A tryptophan sits on a strand at one side of this binding site, near a serine-tyrosine-glutamate loop that follows the end of a helix. The surface belongs to the divalent-cation tolerance protein CutA from unclassified Alphaproteobacteria, and facing it is a helical minibinder of 91 residues.

Target sequence: MSQFSMIYVTCSSKEEAEKILLDLLGKRLVACGNISSPITSYYHWQGEIENSEEFVLILKSKSGLFSEIEQRIAEIHSYEVPCIVEINLEKLHQPYANWINEETK

Starting binder: GEEEIKRLKRIYKMLRNFAAALFKVDVSVEEKKESVENIMEEVGDLSEEIRKLLEEIYAVLSEEEPDDEKLLKLAKEAMKAARELIEELEN

Folding the sequences together gives this model.
Amino acid sequence: MSQFSMIYVTCSSKEEAEKILLDLLGKRLVACGNISSPITSYYHWQGEIENSEEFVLILKSKSGLFSEIEQRIAEIHSYEVPCIVEINLEKLHQPYANWINEETK
Amino acid sequence: GEEEIKRLKRIYKMLRNFAAALFKVDVSVEEKKESVENIMEEVGDLSEEIRKLLEEIYAVLSEEEPDDEKLLKLAKEAMKAARELIEELEN
């Protein structure tokens, strides 16, 4: 497994995703992030399948920073139990990997 | 019972909406206070713990410069309390 990860987070609004991303960037916990256009999320709730609008926040960083990233997101995320999922990156374009390493703590 | 669980699930959603609103620039402090008042009404006597957390949230909102991170923490504590009470009543 490589030393780099993509982190998938869903947020209640673009504003939330932006605030989380800017906080993490400012702390050098992530090298970059992407915020989606609105998506429709489907989930089980109270015995029913419901949906709501969400925004996907994609983060790129070193795998060794995940615990700190997860903790900070959980602190400032609007959800009690936010979706914070790490996807390990097996291979990266080498200059991109170097850049992630250079821009993170 | 079933009605208390239904109310608590509604309270949970209202708290989640309140927390989300803390990120919105177009939601005023007065709108946030009104939201908390509505949640307090829904809670009624269901939970002293949730009621106390809501009172604390209202007090923070009444400060000259409300602390959004503190509001968020309190709201999530109230969400957790609601979820735990639902679990207790379902068992």
């Amino acid at each position: 497994m490589s030393q780099f990860s993509m982190i998938y987070v869903t947020c209640s609004s673009k504003e939330e995703a932006e605030k989380i991303l800017l906080d993490l960037l400012g702390k050098r916990l992530v090298a970059c992030g992407n915020i989606s256009s609105p998506i429709t999320s489907y989930y089980h709730w109270q015995g029913e399948i419901e949906n709501s609008e969400e925004f996907v926040l994609i983060l790129k960083s070193k795998s060794g920073l995940f615990s700190e990233i997860e903790q900070r997101i959980a602190e400032i995320h609007s959800y009690e139990v936010p979706c914070i999922v790490e996807i390990n990156l097996e291979k990266l374009h080498q200059p991109y990997a170097n850049w992630i390493n250079e821009e993170t703590k | 019972g079933e009605e208390e669980i239904k109310r608590l699930k509604r309270i949970y959603k209202m708290l989640r909406n309140f927390a989300a609103a803390l990120f919105k620039v177009d939601v005023s402090v007065e709108e946030k206070k009104e939201s908390v008042e509505n949640i307090m009404e829904e809670v009624g006597d269901l939970s002293e713990e949730i009621r106390k957390l809501l009172e604390e949230i209202y007090a923070v909102l009444s400060e000259e410069e409300p602390d959004d991170e503190k509001l968020l923490k309190l709201a999530k504590e109230a969400m957790k309390a609601a979820r735990e009470l639902i679990e207790e009543l379902e068992n």

Every structure and binding outcome here is a computational prediction, with nothing measured.

Along the binder's helix 1, Tyr12 and Lys13 lie against that tryptophan, the target's Trp45, while Arg16, Ala19 and Phe23 meet the loop. From helix 4, Glu69, Leu72, Lys76 and Arg83 reach the target's stretch from Arg72 to Glu80. Each design is made from, and compared with, the template: the best sequence so far, initially the starting binder.

## R16E and A19D

Are R16E and A19D together favourable or unfavourable for binding? Strongly unfavourable, the prediction says.

In the template, the binder's Arg16 rests on the target's Tyr79, and Ala19 on Ser78. The variant has no reliable bound arrangement. Two new carboxylates may be unwelcome on an already acidic surface, but neither replacement can be blamed alone.

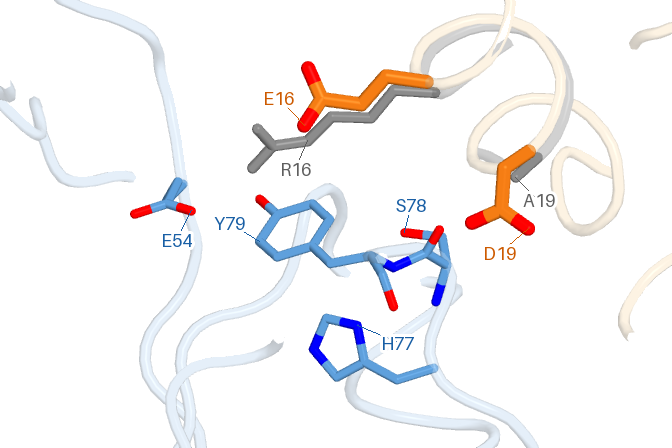
R16E and A19D are overlaid on the template's pose, with old side chains in gray, new ones in orange, and target residues Glu54, His77, Ser78 and Tyr79 in blue. Here and below, any dashes link polar atoms that lie close in one sampled model; the text goes by what most predictions agree on, which may be fewer bonds.

## K13F

Is K13F worth synthesizing if the goal is tighter binding? No, it is predicted to bind worse.

Lys13 on the binder's helix 1 both leans on the target's Trp45 and forms a salt bridge with Glu50. Phenylalanine keeps only the tryptophan contact. Elsewhere, the binder's Arg16 gains a salt bridge to Glu54, while its Glu69 loses one to Arg72. Lysine probably suits this spot because it offers both a greasy stem and a charged tip.

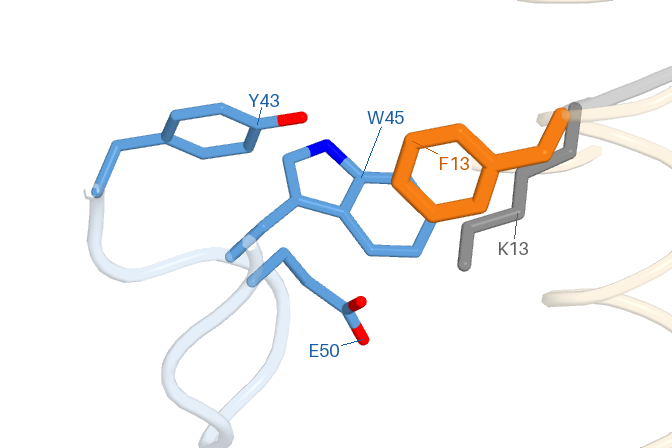
K13F is shown with target residues Tyr43, Trp45 and Glu50.

## R10G and M79F

Would you keep or drop the design with R10G and M79F? Drop it; predicted binding suffers badly.

Binder position 10 has no lasting target contact either way. On helix 4, Met79 only grazes the target's Ser78 and Glu80, whereas Phe79 settles against Glu80, and the binder's Lys76 loses its own contact there. The ring may crowd that lysine, or the flexible glycine may weaken helix 1.

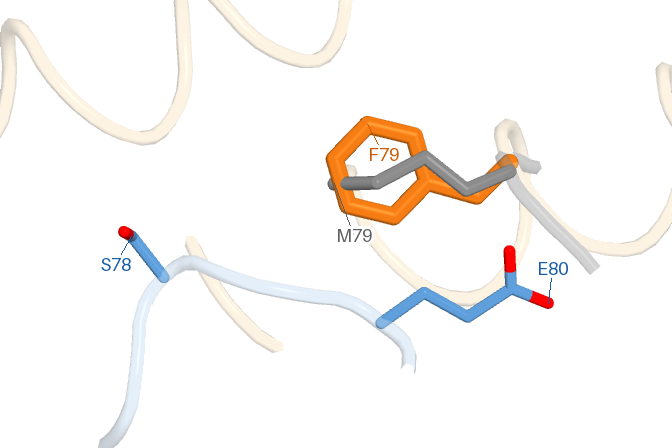
M79F is shown with target residues Ser78 and Glu80.

## K76L

True or false: K76L is predicted to bind less tightly than the template? True, and by a wide margin.

From helix 4, the binder's Lys76 hydrogen-bonds to the backbone of the target's Ala74, Glu75 and His77, and lies against Glu80. The end of a helix exposes carbonyl oxygens, natural partners for a positive amine. Leucine cannot bond to them, which may be why the variant finds no convincing pose.

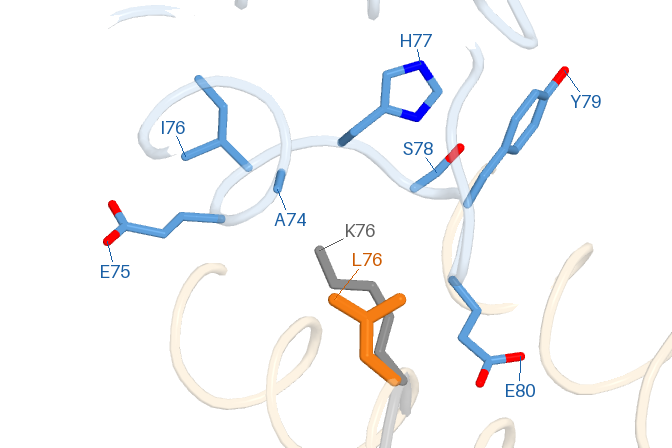
K76L is overlaid on the template's pose beside target residues Ala74 through Glu80.

## F23N and K76L

Does pairing F23N with K76L help or hurt? It hurts modelled binding severely.

The binder's Phe23 spreads across the target's Glu15, Glu16, Lys19 and Ser78, a span that a small, polar asparagine would struggle to cover. The variant cannot be placed with confidence. Since K76L does that by itself, we learn little about Asn23.

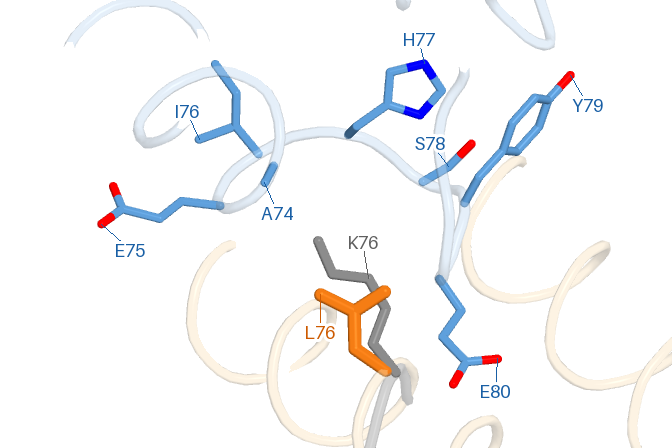
K76L from this double replacement is overlaid on the template's pose beside target residues Ala74 through Glu80.

## K76I

Is K76I worth making for a tighter grip? No, it is expected to bind far more weakly.

Like leucine, isoleucine lacks the amine that ties the binder's Lys76 to the target backbone, and again no dependable pose emerges. Two hydrophobic shapes fare alike, suggesting that the lysine's polar tip is what matters.

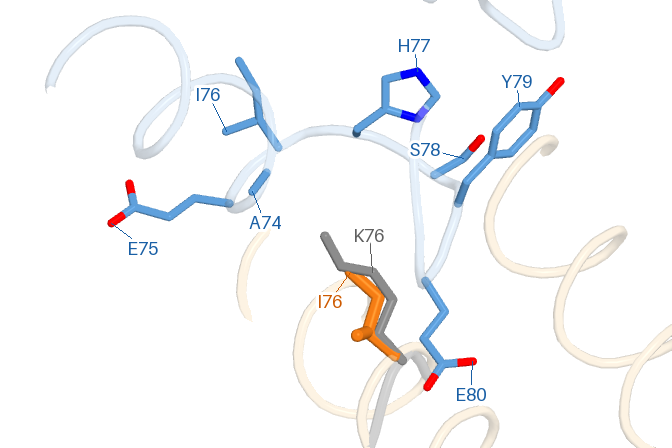
K76I is overlaid on the template's pose beside target residues Ala74 through Glu80.

## F23H

Should F23H stay or go? Either way; predicted binding hardly shifts, and the template keeps Phe23.

Histidine at this helix 1 position still touches the target's Glu16 and Lys19. It gives up Glu15 and Ser78 but adds a hydrogen bond to the backbone of Ile76. The new bond plausibly offsets the smaller ring's lost packing.

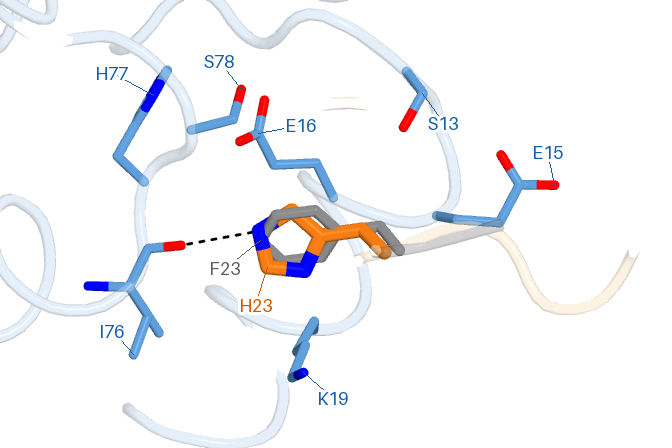
F23H is shown with target residues including Glu15, Glu16, Lys19 and Ile76.

## F23Y and E90R

Is it true that F23Y with E90R loosens predicted binding? No; this design is computed to bind more tightly, and it becomes the template.

The binder's Tyr23 retains phenylalanine's contacts with the target's Glu15, Glu16 and Lys19, and trades the Ser78 contact for a hydrogen bond to the Ile76 backbone. On helix 4, Glu90 has no stable partner, but the longer Arg90 hydrogen-bonds to the target's Gln46. Either replacement, or both, could account for the gain.

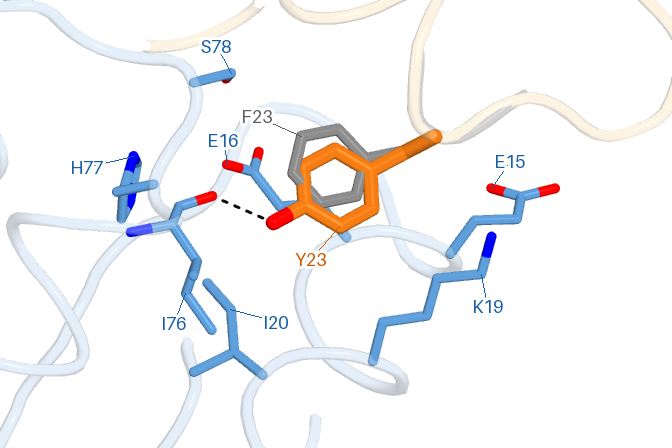
F23Y is shown with target residues including Glu15, Glu16, Lys19 and Ile76.

## A19Y

Is A19Y favourable or unfavourable? Very unfavourable for predicted binding.

The binder's Ala19 sets its methyl group directly against the target's Ser78. With tyrosine there, no trustworthy complex emerges. The likely reason is space, since a large ring would hold helix 1 away from the loop.

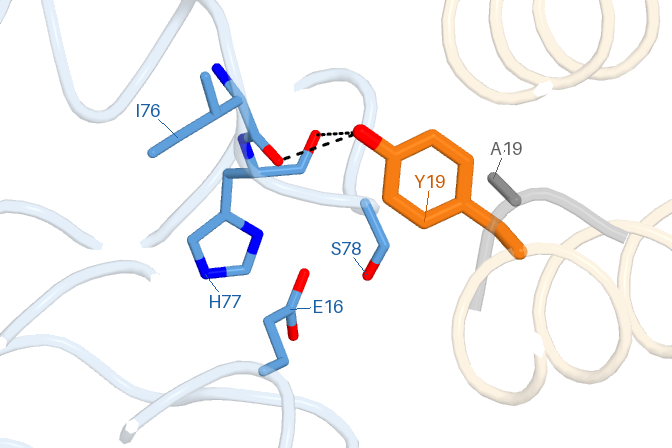
A19Y is shown with target residues Glu16, Ile76, His77 and Ser78.

## Y23H and L72R

Does the design with Y23H and L72R merit synthesis? No, its computed binding is much worse.

The binder's His23 keeps the bond to the target's Ile76 backbone but loses Glu15. On helix 4, Leu72 touches the target's Ile76 and Ser78; Arg72 leaves Ser78 and bonds to the backbone of Glu75 and Ile76. Meanwhile the binder's Lys76 loses its bond to Glu75. Arginine may be competing with that lysine, though the histidine could share the blame.

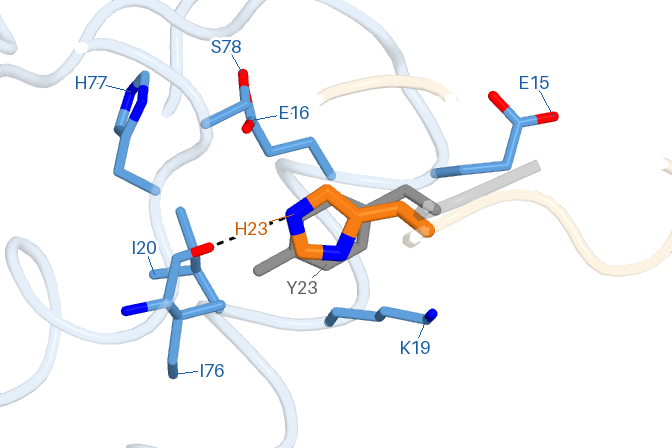
Y23H is shown with target residues including Glu15, Glu16, Lys19 and Ile76.

## L72F and M79Q

Would you hold on to L72F with M79Q? Drop the pair; modelled binding falls sharply.

The binder's Phe72 keeps leucine's contact with the target's Ser78 but loses Ile76, as does the binder's Glu69. Gln79 stays against the target's Glu80, as Met79 does in this template, and adds bonds to the backbone of Ser78 and Glu80. Lost hydrophobic packing may outweigh those bonds, but the two replacements are not tested separately.

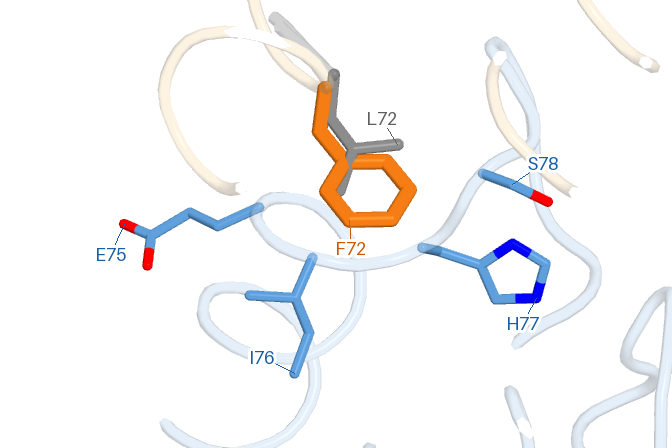
L72F is shown with target residues Glu75, Ile76, His77 and Ser78.

## Y12W

True or false: Y12W weakens predicted binding? True, and considerably.

Tyr12 on the binder's helix 1 touches the target's Trp45 and Glu80 and hydrogen-bonds to the glutamate. Tryptophan keeps only Trp45, and the binder's Met79 also slips off Glu80. A larger ring seems a poor exchange for a well-placed hydroxyl.

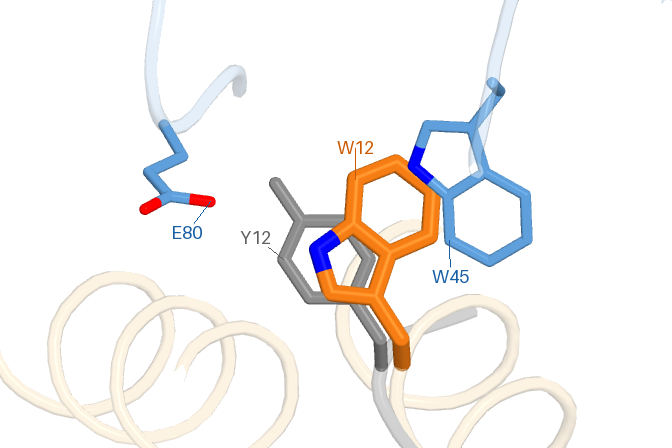
Y12W is shown with target residues Trp45 and Glu80.

## L72I

Does L72I work for or against binding? For it, according to the prediction, so Ile72 joins the template.

The binder's Leu72 touches the target's Ile76 and Ser78, while Ile72 touches only Ile76, so the contacts do not explain the improvement. Branching closer to the backbone may simply fit this space better.

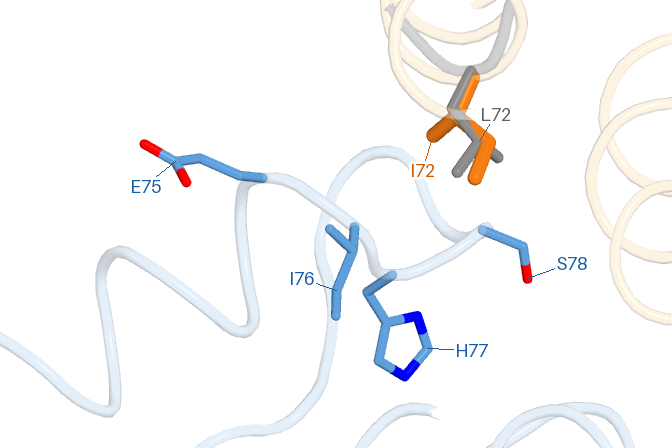
L72I is shown with target residues Glu75, Ile76, His77 and Ser78.

## I57L and E87N

Is I57L with E87N worth synthesizing for tighter binding? Probably not; predicted binding looks unchanged, and the template stands.

Neither position 57 on the binder's helix 3 nor position 87 on helix 4 holds a target contact, before or after. The binder's Lys9 and Lys13 lose their packing against the target's Trp45, at no evident cost.

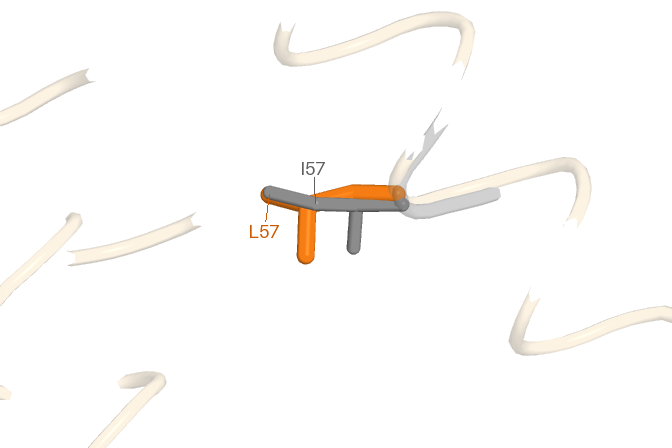
I57L is shown with no target residue near enough to draw.

## G1S and A20Q

Would you keep or discard G1S with A20Q? Either would do; computed binding is about level, and neither is carried forward.

The binder's first residue stays free of the target. On helix 1, Ala20 just brushes the target's Ser12 and Ser78, and the longer Gln20 rests on Ser12. There appears to be room here, with little reward for filling it.

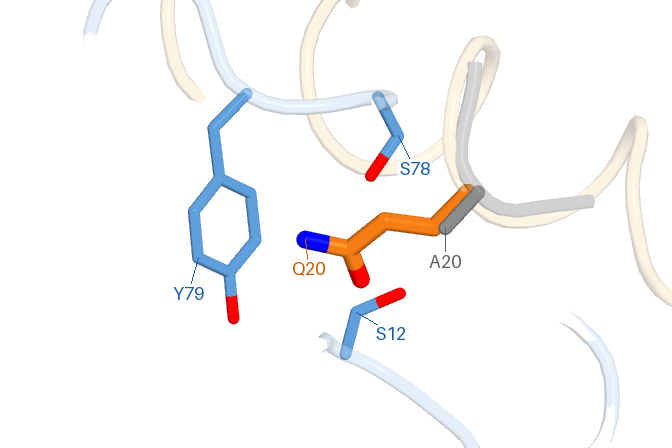
A20Q is shown with target residues Ser12, Ser78 and Tyr79.

## G1S

True or false: G1S alone is expected to bind less tightly than the template? False; the predictions are roughly equal, and Gly1 stays.

Neither glycine nor serine at the binder's tip engages the target in any sustained way, which fits the neutral result.

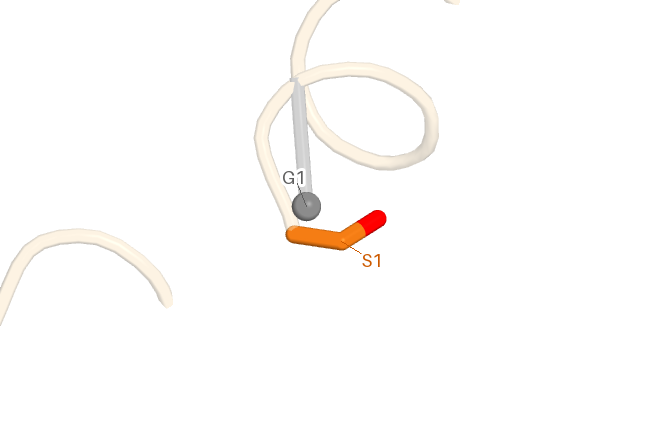
G1S is shown with no target residue near enough to draw.

## A20Q and E37R

Are A20Q and E37R together favourable or unfavourable? Neither; the prediction looks neutral, leaving the template as it is.

The binder's Gln20 again reaches the target's Ser12, which alanine only skims. Position 37 on helix 2 has no regular target partner with either charge, probably explaining why the reversal is tolerated.

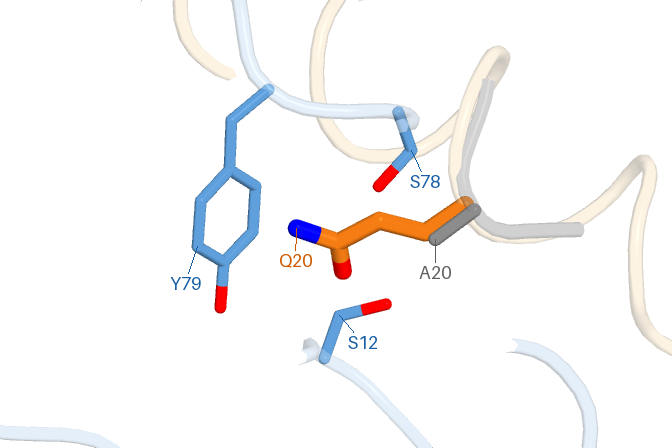
A20Q from this pair is shown with target residues Ser12, Ser78 and Tyr79.

## What CutA asks of a binder

The best design overall carries F23Y, L72I and E90R. It has a confidently modelled interface and is predicted to bind better than the starting binder.

Final sequence: GEEEIKRLKRIYKMLRNFAAALYKVDVSVEEKKESVENIMEEVGDLSEEIRKLLEEIYAVLSEEEPDDEKLIKLAKEAMKAARELIEELRN

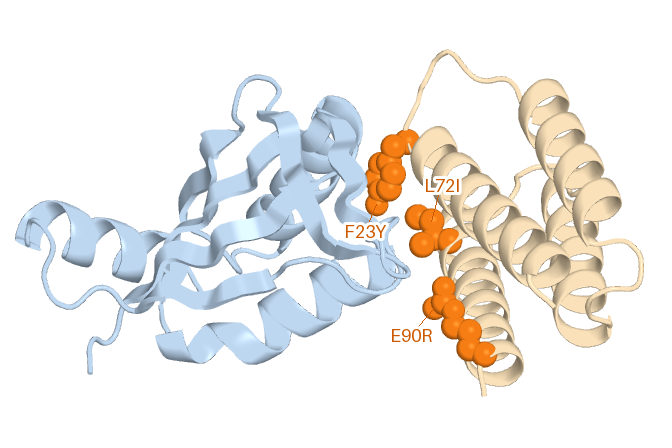
The final complex shows the target in pale blue and the binder in pale orange, with the F23Y, L72I and E90R side chains as orange spheres.

The predictions favour a binder that grips the target from Ala74 to Glu80 while also covering Trp45. Single replacements give the clearest guidance. Binder position 76 does best with lysine bonded to the target backbone, and position 12 with tyrosine linking Trp45 and Glu80. Position 13 favours lysine paired with Glu50, position 19 a small alanine against Ser78, and position 72 isoleucine against Ile76.

Binder position 23 accepts several aromatic rings. Tyrosine there is favoured together with Arg90, which reaches the target's Gln46, though their shares are unknown. The replacements tried at binder positions 1, 20, 37, 57 and 87 make little predicted difference.

The predictions argue against leucine or isoleucine at binder position 76, bulk at 19, tryptophan at 12 and phenylalanine at 13. Paired replacements also cast doubt on acids at 16 and 19, arginine or phenylalanine at 72, glycine at 10 and the changes tried at Met79. On this surface, a new contact seems to be worth little if it disturbs those already around the target's Ile76 and Glu80.